# Designing a minibinder against a Pseudomonas RNA phosphodiesterase

A tryptophan marks one side of the binding site on this target, an RNA 2',3'-cyclic phosphodiesterase from Pseudomonas. The rest of the site mixes aromatic and polar side chains on strands with arginines on nearby loops. All structures here are predicted, and each shift in binding is a model's assessment of those structures, with nothing measured.

Target sequence: MRMFFALPCPASVVTRVVAWRKEQGIDGRLVPPENLHMTLAFLGEIPEEQIDALMALGDHIRFEPCTVVLDRVERWHQGLISMIASQTPVPLVSLVDDLNLGLKSLGVPLDRRPFVPHLTAARKSRYRPNGLPSLAWPVERFALFVSESGQGSVQYRALKEWTVAEGSPGE

Starting 64-residue binder: MSEFDRLFAAYAPRVARLIREARRRGMSDAEIIELLLEKYPSFAKAIQNAYQDYSDEEILELFD

A model of the two together, with the target as the first chain:
């Protein structure tokens, strides 16, 4: 099963991304609002028997809430339009580091490149970035997603979500 | 040029040649993706991550 850990896009952020794309005249294949997300760790193909270990990893993660500001736009190969944060808040760095440590202990191969928070807004676009957005993303939950292929589309299903905790006794 | 575009450019010629050779041998798109994951695992995963909603055919077409 193709899986990844990600921040689900909050409804308020979805609204702002959709509005931003319209204001800028973004063309190409727009990412459907329900598919907007920020990947924390891409796992690739995961055998079914390993899913419980991934859920247990998520259960043990604790993180502080923070805000990521998407303040850059880049056009990547083949017209991938990416909204990017130039700065990564420490709580988000810690969340990603904790995920990567746990994934390493489970034998899941990791991407060794530094984490850069980004959201894919569109693909196959001719849009040329020419401004600095300021889109605040409240980070309050993350999820384990599975990719499901439908007839002519991809859907992402959250297997489990975790929210910032008030702190459990003994944490 | 973005960090992603630099990564892509570094691998693109080698991967394009590998895809052309694999197609001459009659390999399917799925078999070619498995070959990329075997030979260039970190790069192949980075591509799958960046293009999460692409089919195997669409992934291979990035290197045309």
């Amino acid at each position: 099963m193709r899986m990844f850990f990600a921040l689900p896009c909050p409804a308020s952020v979805v609204t702002r991304v959709v509005a931003w794309r319209k204001e800028q005249g973004i063309d190409g294949r727009l990412v459907p609002p329900e598919n907007l997300h920020m990947t924390l760790a891409f796992l690739g193909e995961i055998p079914e028997e390993q899913i419980d270990a991934l859920m247990a990893l998520g259960d043990h993660i604790r993180f502080e809430p923070c805000t990521v500001v998407l303040d850059r736009v880049e056009r990547w190969h083949q017209g991938l339009i990416s909204m990017i944060a130039s700065q990564t808040p420490v709580p988000l760095v810690s969340l990603v580091d904790d995920l990567n440590l746990g994934l390493k202990s489970l034998g899941v191969p990791l991407d060794r490149r530094p984490f850069v928070p980004h959201l894919t807004a569109a693909r196959k676009s001719r849009y040329r970035p020419n401004g600095l957005p300021s889109l605040a993303w409240p980070v309050e939950r993350f999820a384990l997603f599975v990719s499901e292929s439908g007839q002519g589309s991809v859907q992402y299903r959250a297997l489990k979500e975790w929210t910032v905790a008030e702190g459990s006794p003994g944490e | 040029m973005s960090e992603f575009d630099r990564l892509f450019a570094a691998y693109a010629p080698r991967v394009a040649r590998l895809i052309r050779e694999a197609r001459r041998r009659g390999m399917s798109d799925a078999e070619i993706i498995e070959l990329l994951l075997e030979k260039y695992p970190s790069f192949a995963k980075a591509i799958q991550n960046a293009y999460q909603d692409y089919s195997d055919e669409e992934i291979l077409e990035l290197f045309d």

At the start, the binder's first helix rests against target Trp76 and His77, its third helix lies on Phe42, and the following loop reaches His37, Thr39, Arg29 and Arg123. Each candidate makes one change to the working design, the best binder so far.

## Ser55 to Leu

Binder Ser55 sits in the loop after helix 3, with no lasting target contact. With leucine there, the candidate is expected to be a much weaker binder. No reliable pose emerges, and lost contacts offer no explanation. The loop may need a small, polar residue here.

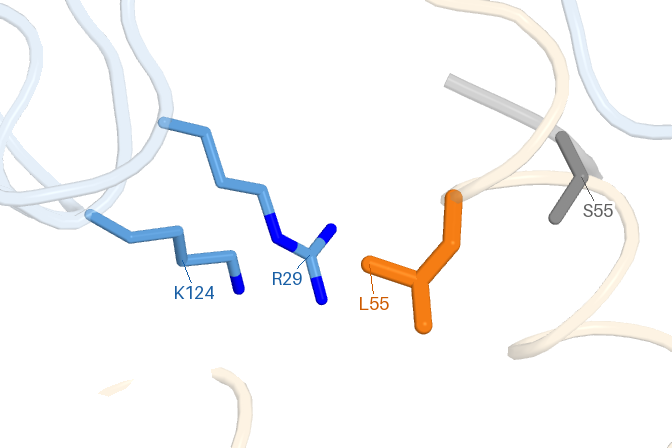
Ser55 to Leu near target Arg29 and Lys124, with the old side chain gray, the new one orange and target residues blue. Each close-up shows one of several predicted models, with close polar atoms joined by dashes; the text follows the consensus of the predictions, so the two can differ.

## Gln52 to Arg

In the same loop, Gln52 hydrogen-bonds to target His37 and Thr39 and lies against Phe42. Arginine is predicted to destabilize the complex severely, leaving its placement uncertain. A longer, charged side chain probably cannot reproduce the fit of the neutral amide.

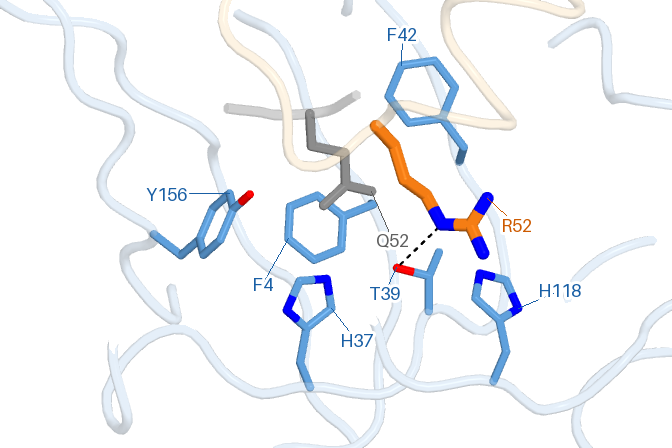
Gln52 to Arg among target Phe4, His37, Thr39, Phe42, His118 and Tyr156.

## Gln52 to Thr

Threonine now replaces the glutamine that links target His37, Thr39 and Phe42. This too is expected to be a far weaker binder, without a dependable pose. Threonine is polar but short, so the two replacements suggest that both glutamine's reach and its amide matter.

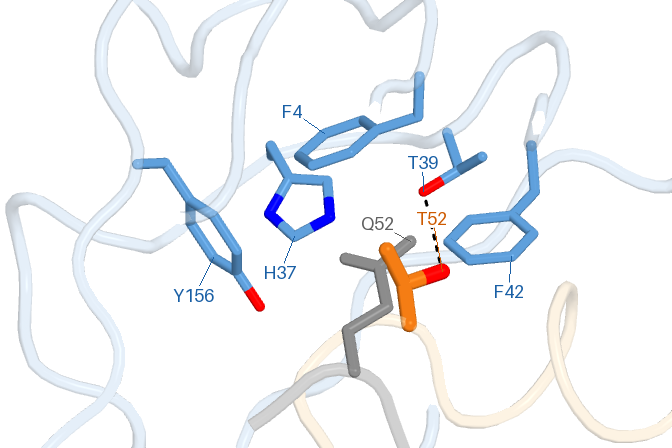
Gln52 to Thr with target Phe4, His37, Thr39, Phe42 and Tyr156.

## Asn49 to Asp

Asn49, on binder helix 3, rests against target Phe42. Aspartate leaves the predicted stability about the same. It keeps the Phe42 contact and both touches and hydrogen-bonds to Thr39, perhaps offset by the cost of partly burying a charge. The working design retains asparagine.

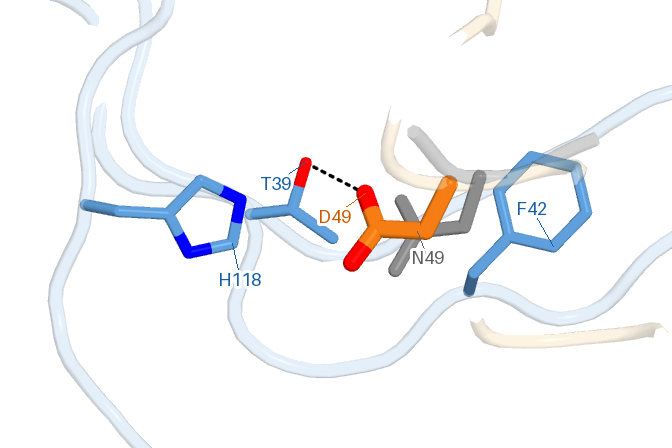
Asn49 to Asp beside target Thr39, Phe42 and His118.

## Lys45 to Ile

Lys45, a turn earlier on helix 3, hydrogen-bonds to the backbone of target Leu43 and Pro109. The change to isoleucine is predicted to stabilize the complex and enters the working design.

Ile45 nestles against target Phe42, Leu110 and Asp111, while binder Ser42 gains contact with target Arg112 and a hydrogen bond to its backbone. Covering this largely nonpolar patch seems worth more than the hydrogen bonds of a flexible lysine.

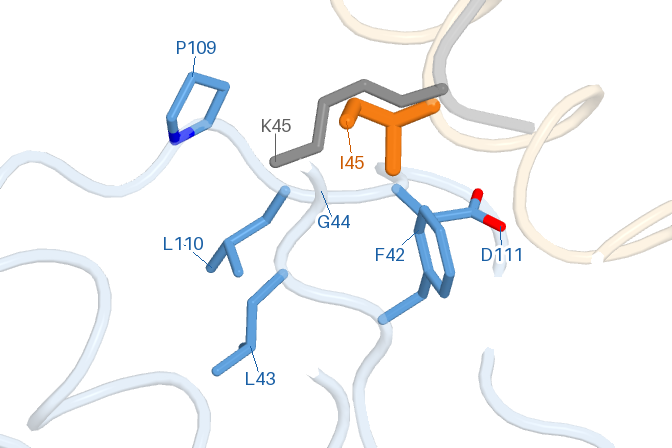
Lys45 to Ile near target Phe42, Leu43, Gly44, Pro109, Leu110 and Asp111.

## Leu62 to Tyr

Leu62, on binder helix 4, touches target His77 and Gln78 and hydrogen-bonds to His77 through its own backbone. A large predicted destabilization follows the change to tyrosine, and the binder cannot be placed with confidence. The ring may fit poorly in a space suited to leucine.

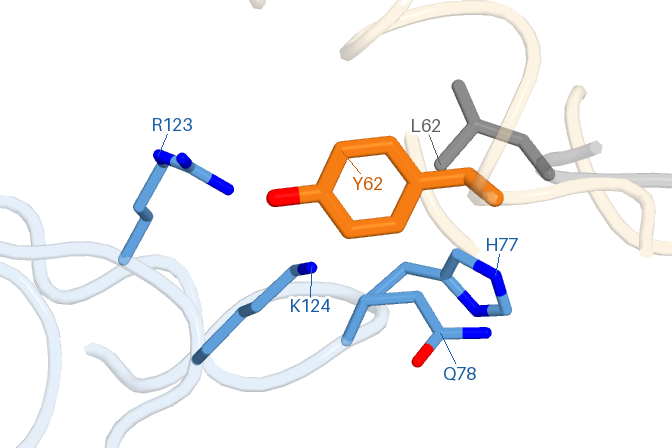
Leu62 to Tyr with target His77, Gln78, Arg123 and Lys124.

## Tyr51 to Asn

Binder loop residue Tyr51 hydrogen-bonds to the backbone of target His77 and leans on Leu80. The asparagine candidate is expected to be a much weaker binder and has no trustworthy pose. Asparagine probably lacks both the length for that bond and the surface to cover Leu80.

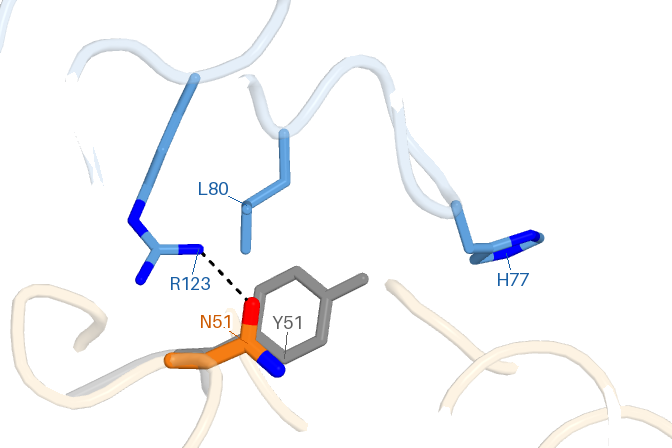
Tyr51 to Asn beside target His77, Leu80 and Arg123.

## Tyr54 to Arg

Farther along the loop, Tyr54 lies against target Arg29 and Arg123. Arginine in its place is predicted to destabilize the complex sharply, with the pose unresolved. An aromatic ring pairs well with arginines, whereas another positive charge likely repels them.

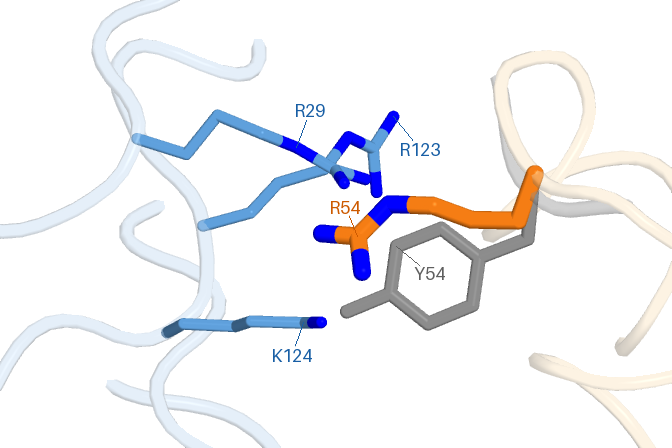
Tyr54 to Arg, with the variant laid onto the earlier design's pose, near target Arg29, Arg123 and Lys124.

## Leu62 to Ala

Alanine trims the leucine that meets target His77 and Gln78. A far weaker binder is expected, again with no settled pose. Alanine could still make the backbone hydrogen bond, so with tyrosine also disfavored, leucine's particular size and shape appear important.

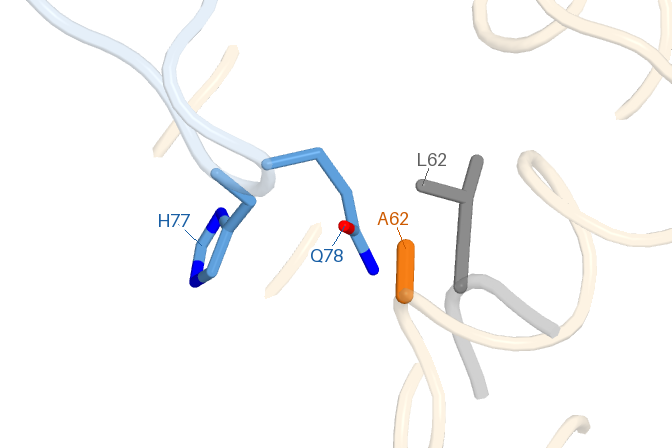
Leu62 to Ala next to target His77 and Gln78.

## Asn49 to Gln

Glutamine lengthens the binder amide that rests on target Phe42. The candidate is expected to bind about as well as the working design and is not kept. Gln49 touches Thr39 as well as Phe42, and binder Ser42 gains a hydrogen bond to target Asp111. The position seems tolerant of similar polar residues.

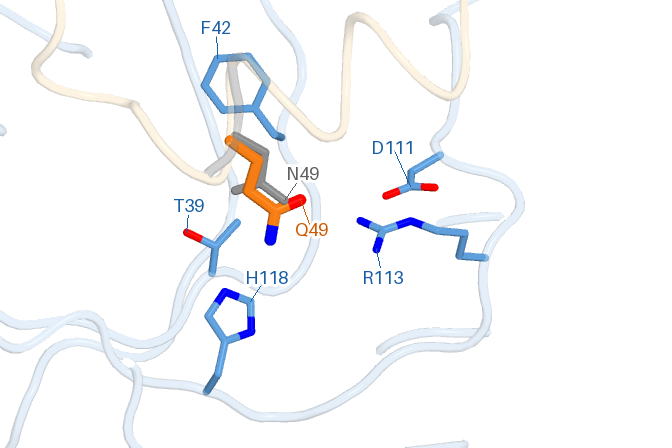
Asn49 to Gln with target Thr39, Phe42, Asp111, Arg113 and His118.

## Ile33 to Arg

Ile33, on binder helix 2, has no persistent contact with the target. With arginine, the candidate is expected to be a stronger binder and becomes the working design.

Arg33 only grazes target Glu45. Elsewhere, binder Leu37 meets target Pro109, Ser42 hydrogen-bonds to Asp111, and the Gln52 backbone hydrogen-bonds to Arg2. Attraction to Glu45 or a small shift in seating could contribute, but so faint a direct contact leaves the cause unclear.

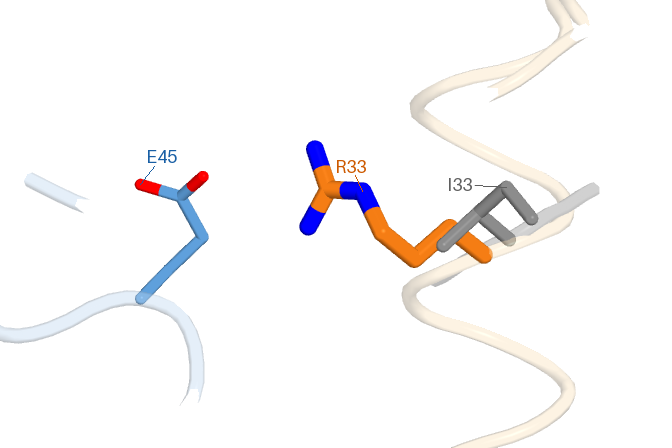
Ile33 to Arg near target Glu45.

## Ser55 to Leu, with Ile45 and Arg33

Ser55 still has no regular target partner when leucine is tried in this background. The change is predicted to destabilize the complex greatly.

Leu55 reaches target Gly152 and Ser153. Binder Ala46 gains contact with Arg113, Asn49 with Asp111, and the Gln52 backbone with Tyr156. However, binder Leu7 leaves Arg113, Leu37 leaves Pro109, and Ser42 loses its bond to Asp111. Such scattered effects suggest that altering the loop reseats the binder unfavorably.

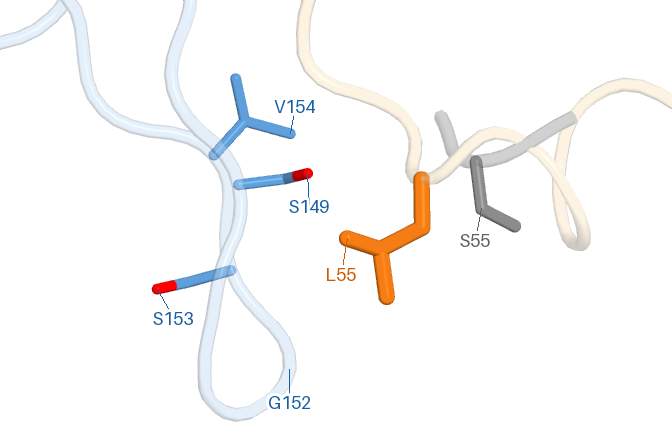
Ser55 to Leu beside target Ser149, Gly152, Ser153 and Val154.

## Ser42 to Asp

Ser42, on binder helix 3, touches target Arg112 and hydrogen-bonds to its backbone and to Asp111. Aspartate is expected to make a much weaker binder.

It forms a salt bridge with Arg112 but gives up serine's hydrogen bonds. Binder Ala46 and Asn49 gain contacts with Arg113 and Asp111, respectively, while Ile45 parts from target Phe42, Leu7 from Arg113 and Leu37 from Pro109. The salt bridge apparently cannot replace the close fit of a small hydroxyl.

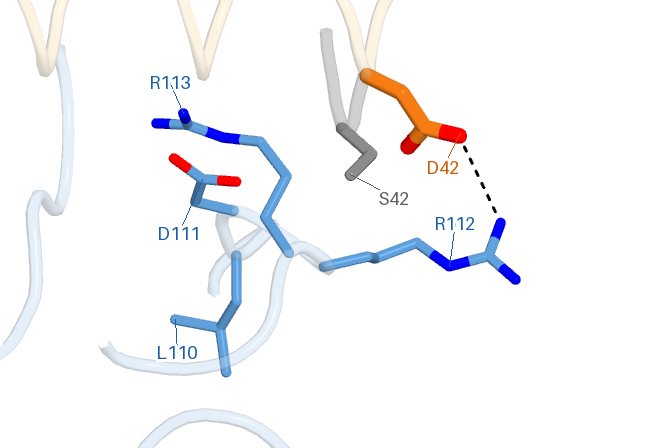
Ser42 to Asp along target Leu110, Asp111, Arg112 and Arg113.

## Arg33 to Glu

This change reverses the charge of binder Arg33, which just brushes target Glu45. The predicted destabilization is large, and no convincing pose is found. Repulsion from Glu45 would fit the order of arginine over isoleucine over glutamate, though that remains an inference.

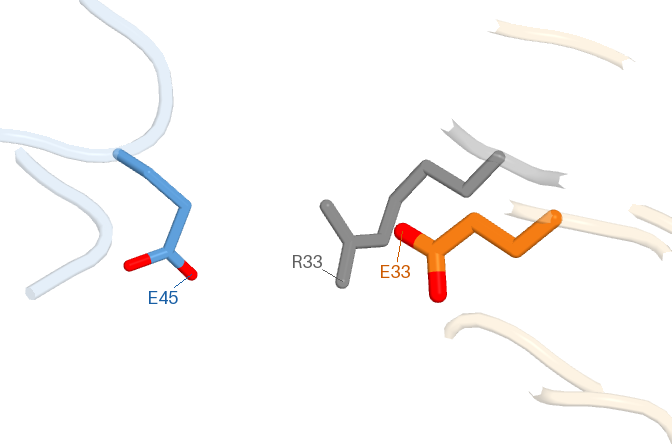
Arg33 to Glu near target Glu45.

## Leu62 to Glu

In the current working design, Leu62 rests on target Gln78. Glutamate is predicted to destabilize the complex heavily, and the pose is in doubt. Since larger, smaller and charged replacements all fare poorly, a medium-sized hydrophobic residue may be needed, either for the interface or to seat helix 4.

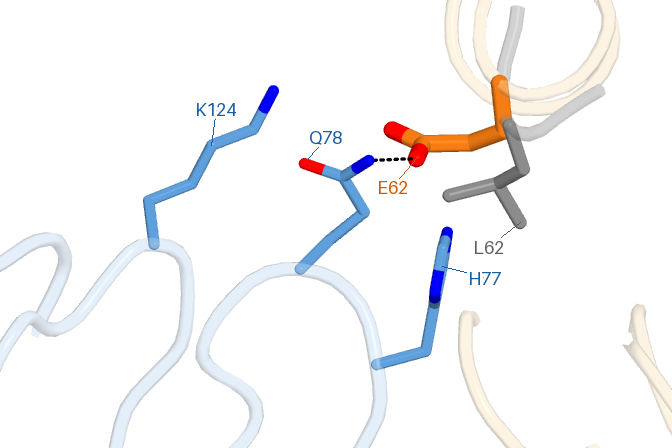
Leu62 to Glu with target His77, Gln78 and Lys124.

## Ser42 to Lys

Lysine replaces the binder serine that bonds to target Asp111 and the Arg112 backbone. The expected result is a far weaker binder with no secure placement. Both charges are now disfavored here, which points to serine's small size and hydrogen bonding as the useful features.

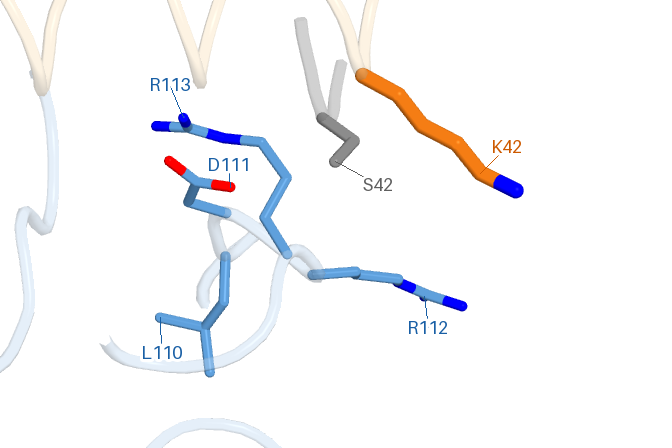
Ser42 to Lys along target Leu110, Asp111, Arg112 and Arg113.

## Ala50 to Glu

Ala50, at the end of binder helix 3, hydrogen-bonds to target Arg123 through its backbone. Glutamate is predicted to stabilize the complex and is carried forward.

Glu50 keeps that bond, adds a salt bridge to Arg113 and a hydrogen bond to His118, and lies against both residues and Trp76. Binder Ser2 gains contact with Trp76 and Ala46 with Arg113, although Ser42 loses Asp111 and Asn49 loses a contact with Thr39. The longer side chain likely fills unused space and brings its charge to suitable partners.

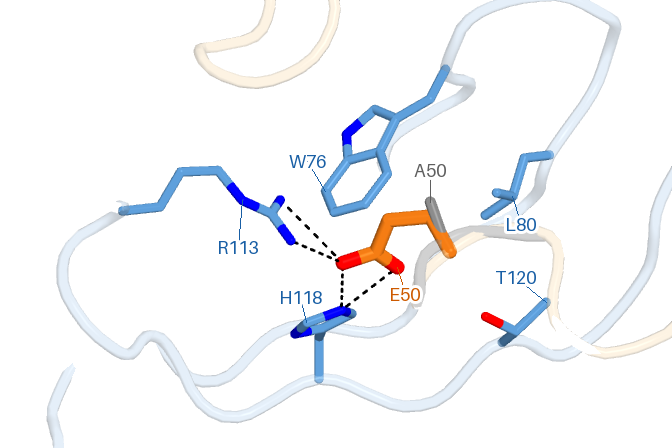
Ala50 to Glu among target Trp76, Leu80, Arg113, His118 and Thr120.

## Ser55 to Leu, with Ile45, Arg33 and Glu50

Leucine again replaces Ser55, which remains without a stable target contact. The candidate is expected to be a much weaker binder. Leu55 finds no lasting partner either, while binder Leu7 loses target Arg113, Ser42 loses its bond to the Arg112 backbone, and Ile45 loses Phe42. An indirect effect through the loop's shape fits all three backgrounds.

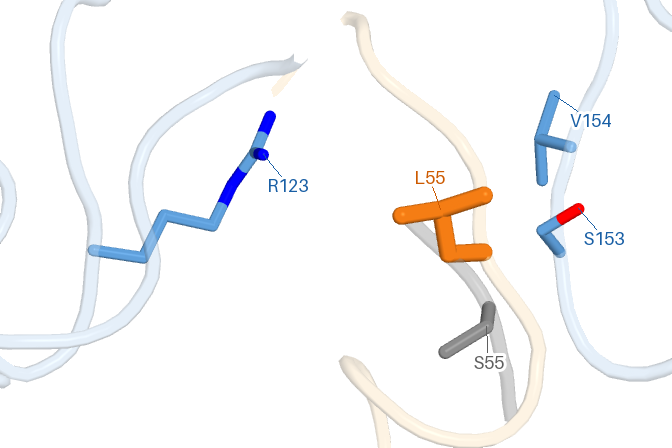
Ser55 to Leu, with the old binder laid onto the new pose, near target Arg123, Ser153 and Val154.

## The final design

The best design combines Lys45 to Ile, Ile33 to Arg and Ala50 to Glu. It is expected to be a far stronger binder than the start, and its interface is predicted with confidence.

Final sequence: MSEFDRLFAAYAPRVARLIREARRRGMSDAEIRELLLEKYPSFAIAIQNEYQDYSDEEILELFD

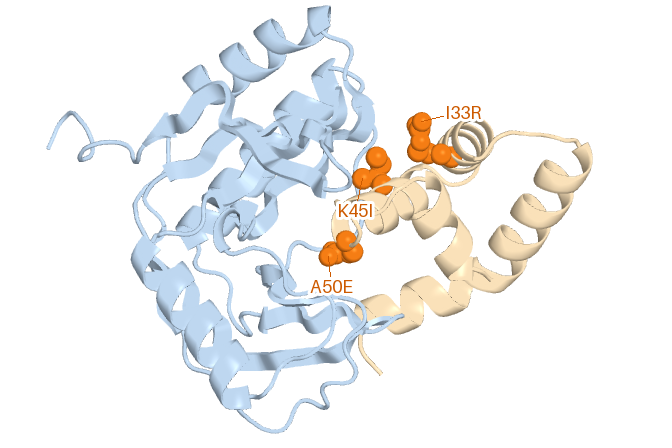
The whole final complex, with the target pale blue, the binder pale orange and the side chains that differ from the start as orange spheres.

## What this target wants from a binder

The predictions favor a hydrophobic Ile45 over target Phe42 and the Pro109 to Asp111 stretch, with a small Ser42 against Arg112. They favor an acidic Glu50 reaching Arg113 and His118, a neutral Gln52 at His37 and Thr39, and aromatic rings at Tyr51 and Tyr54, facing Leu80 and the Arg29 and Arg123 pair, respectively. Leucine suits position 62 beside His77 and Gln78, while position 49 accepts asparagine, aspartate or glutamine.

Arginine is preferred at binder position 33, though the reason is uncertain and it ends up near the like charge of target Arg2. Binder Phe4, Asp5 and Phe8 cover Trp76 and His77, and Asp53 and Glu58 form salt bridges to the basic patch around Arg29, but these positions are untested.

The predictions argue against charge at binder position 42, positive charge at 52 or 54, glutamate at 33, shorter side chains at 51 or 52, and tyrosine, alanine or glutamate at 62. They also disfavor leucine at 55, even though the serine there makes no steady contact with the target.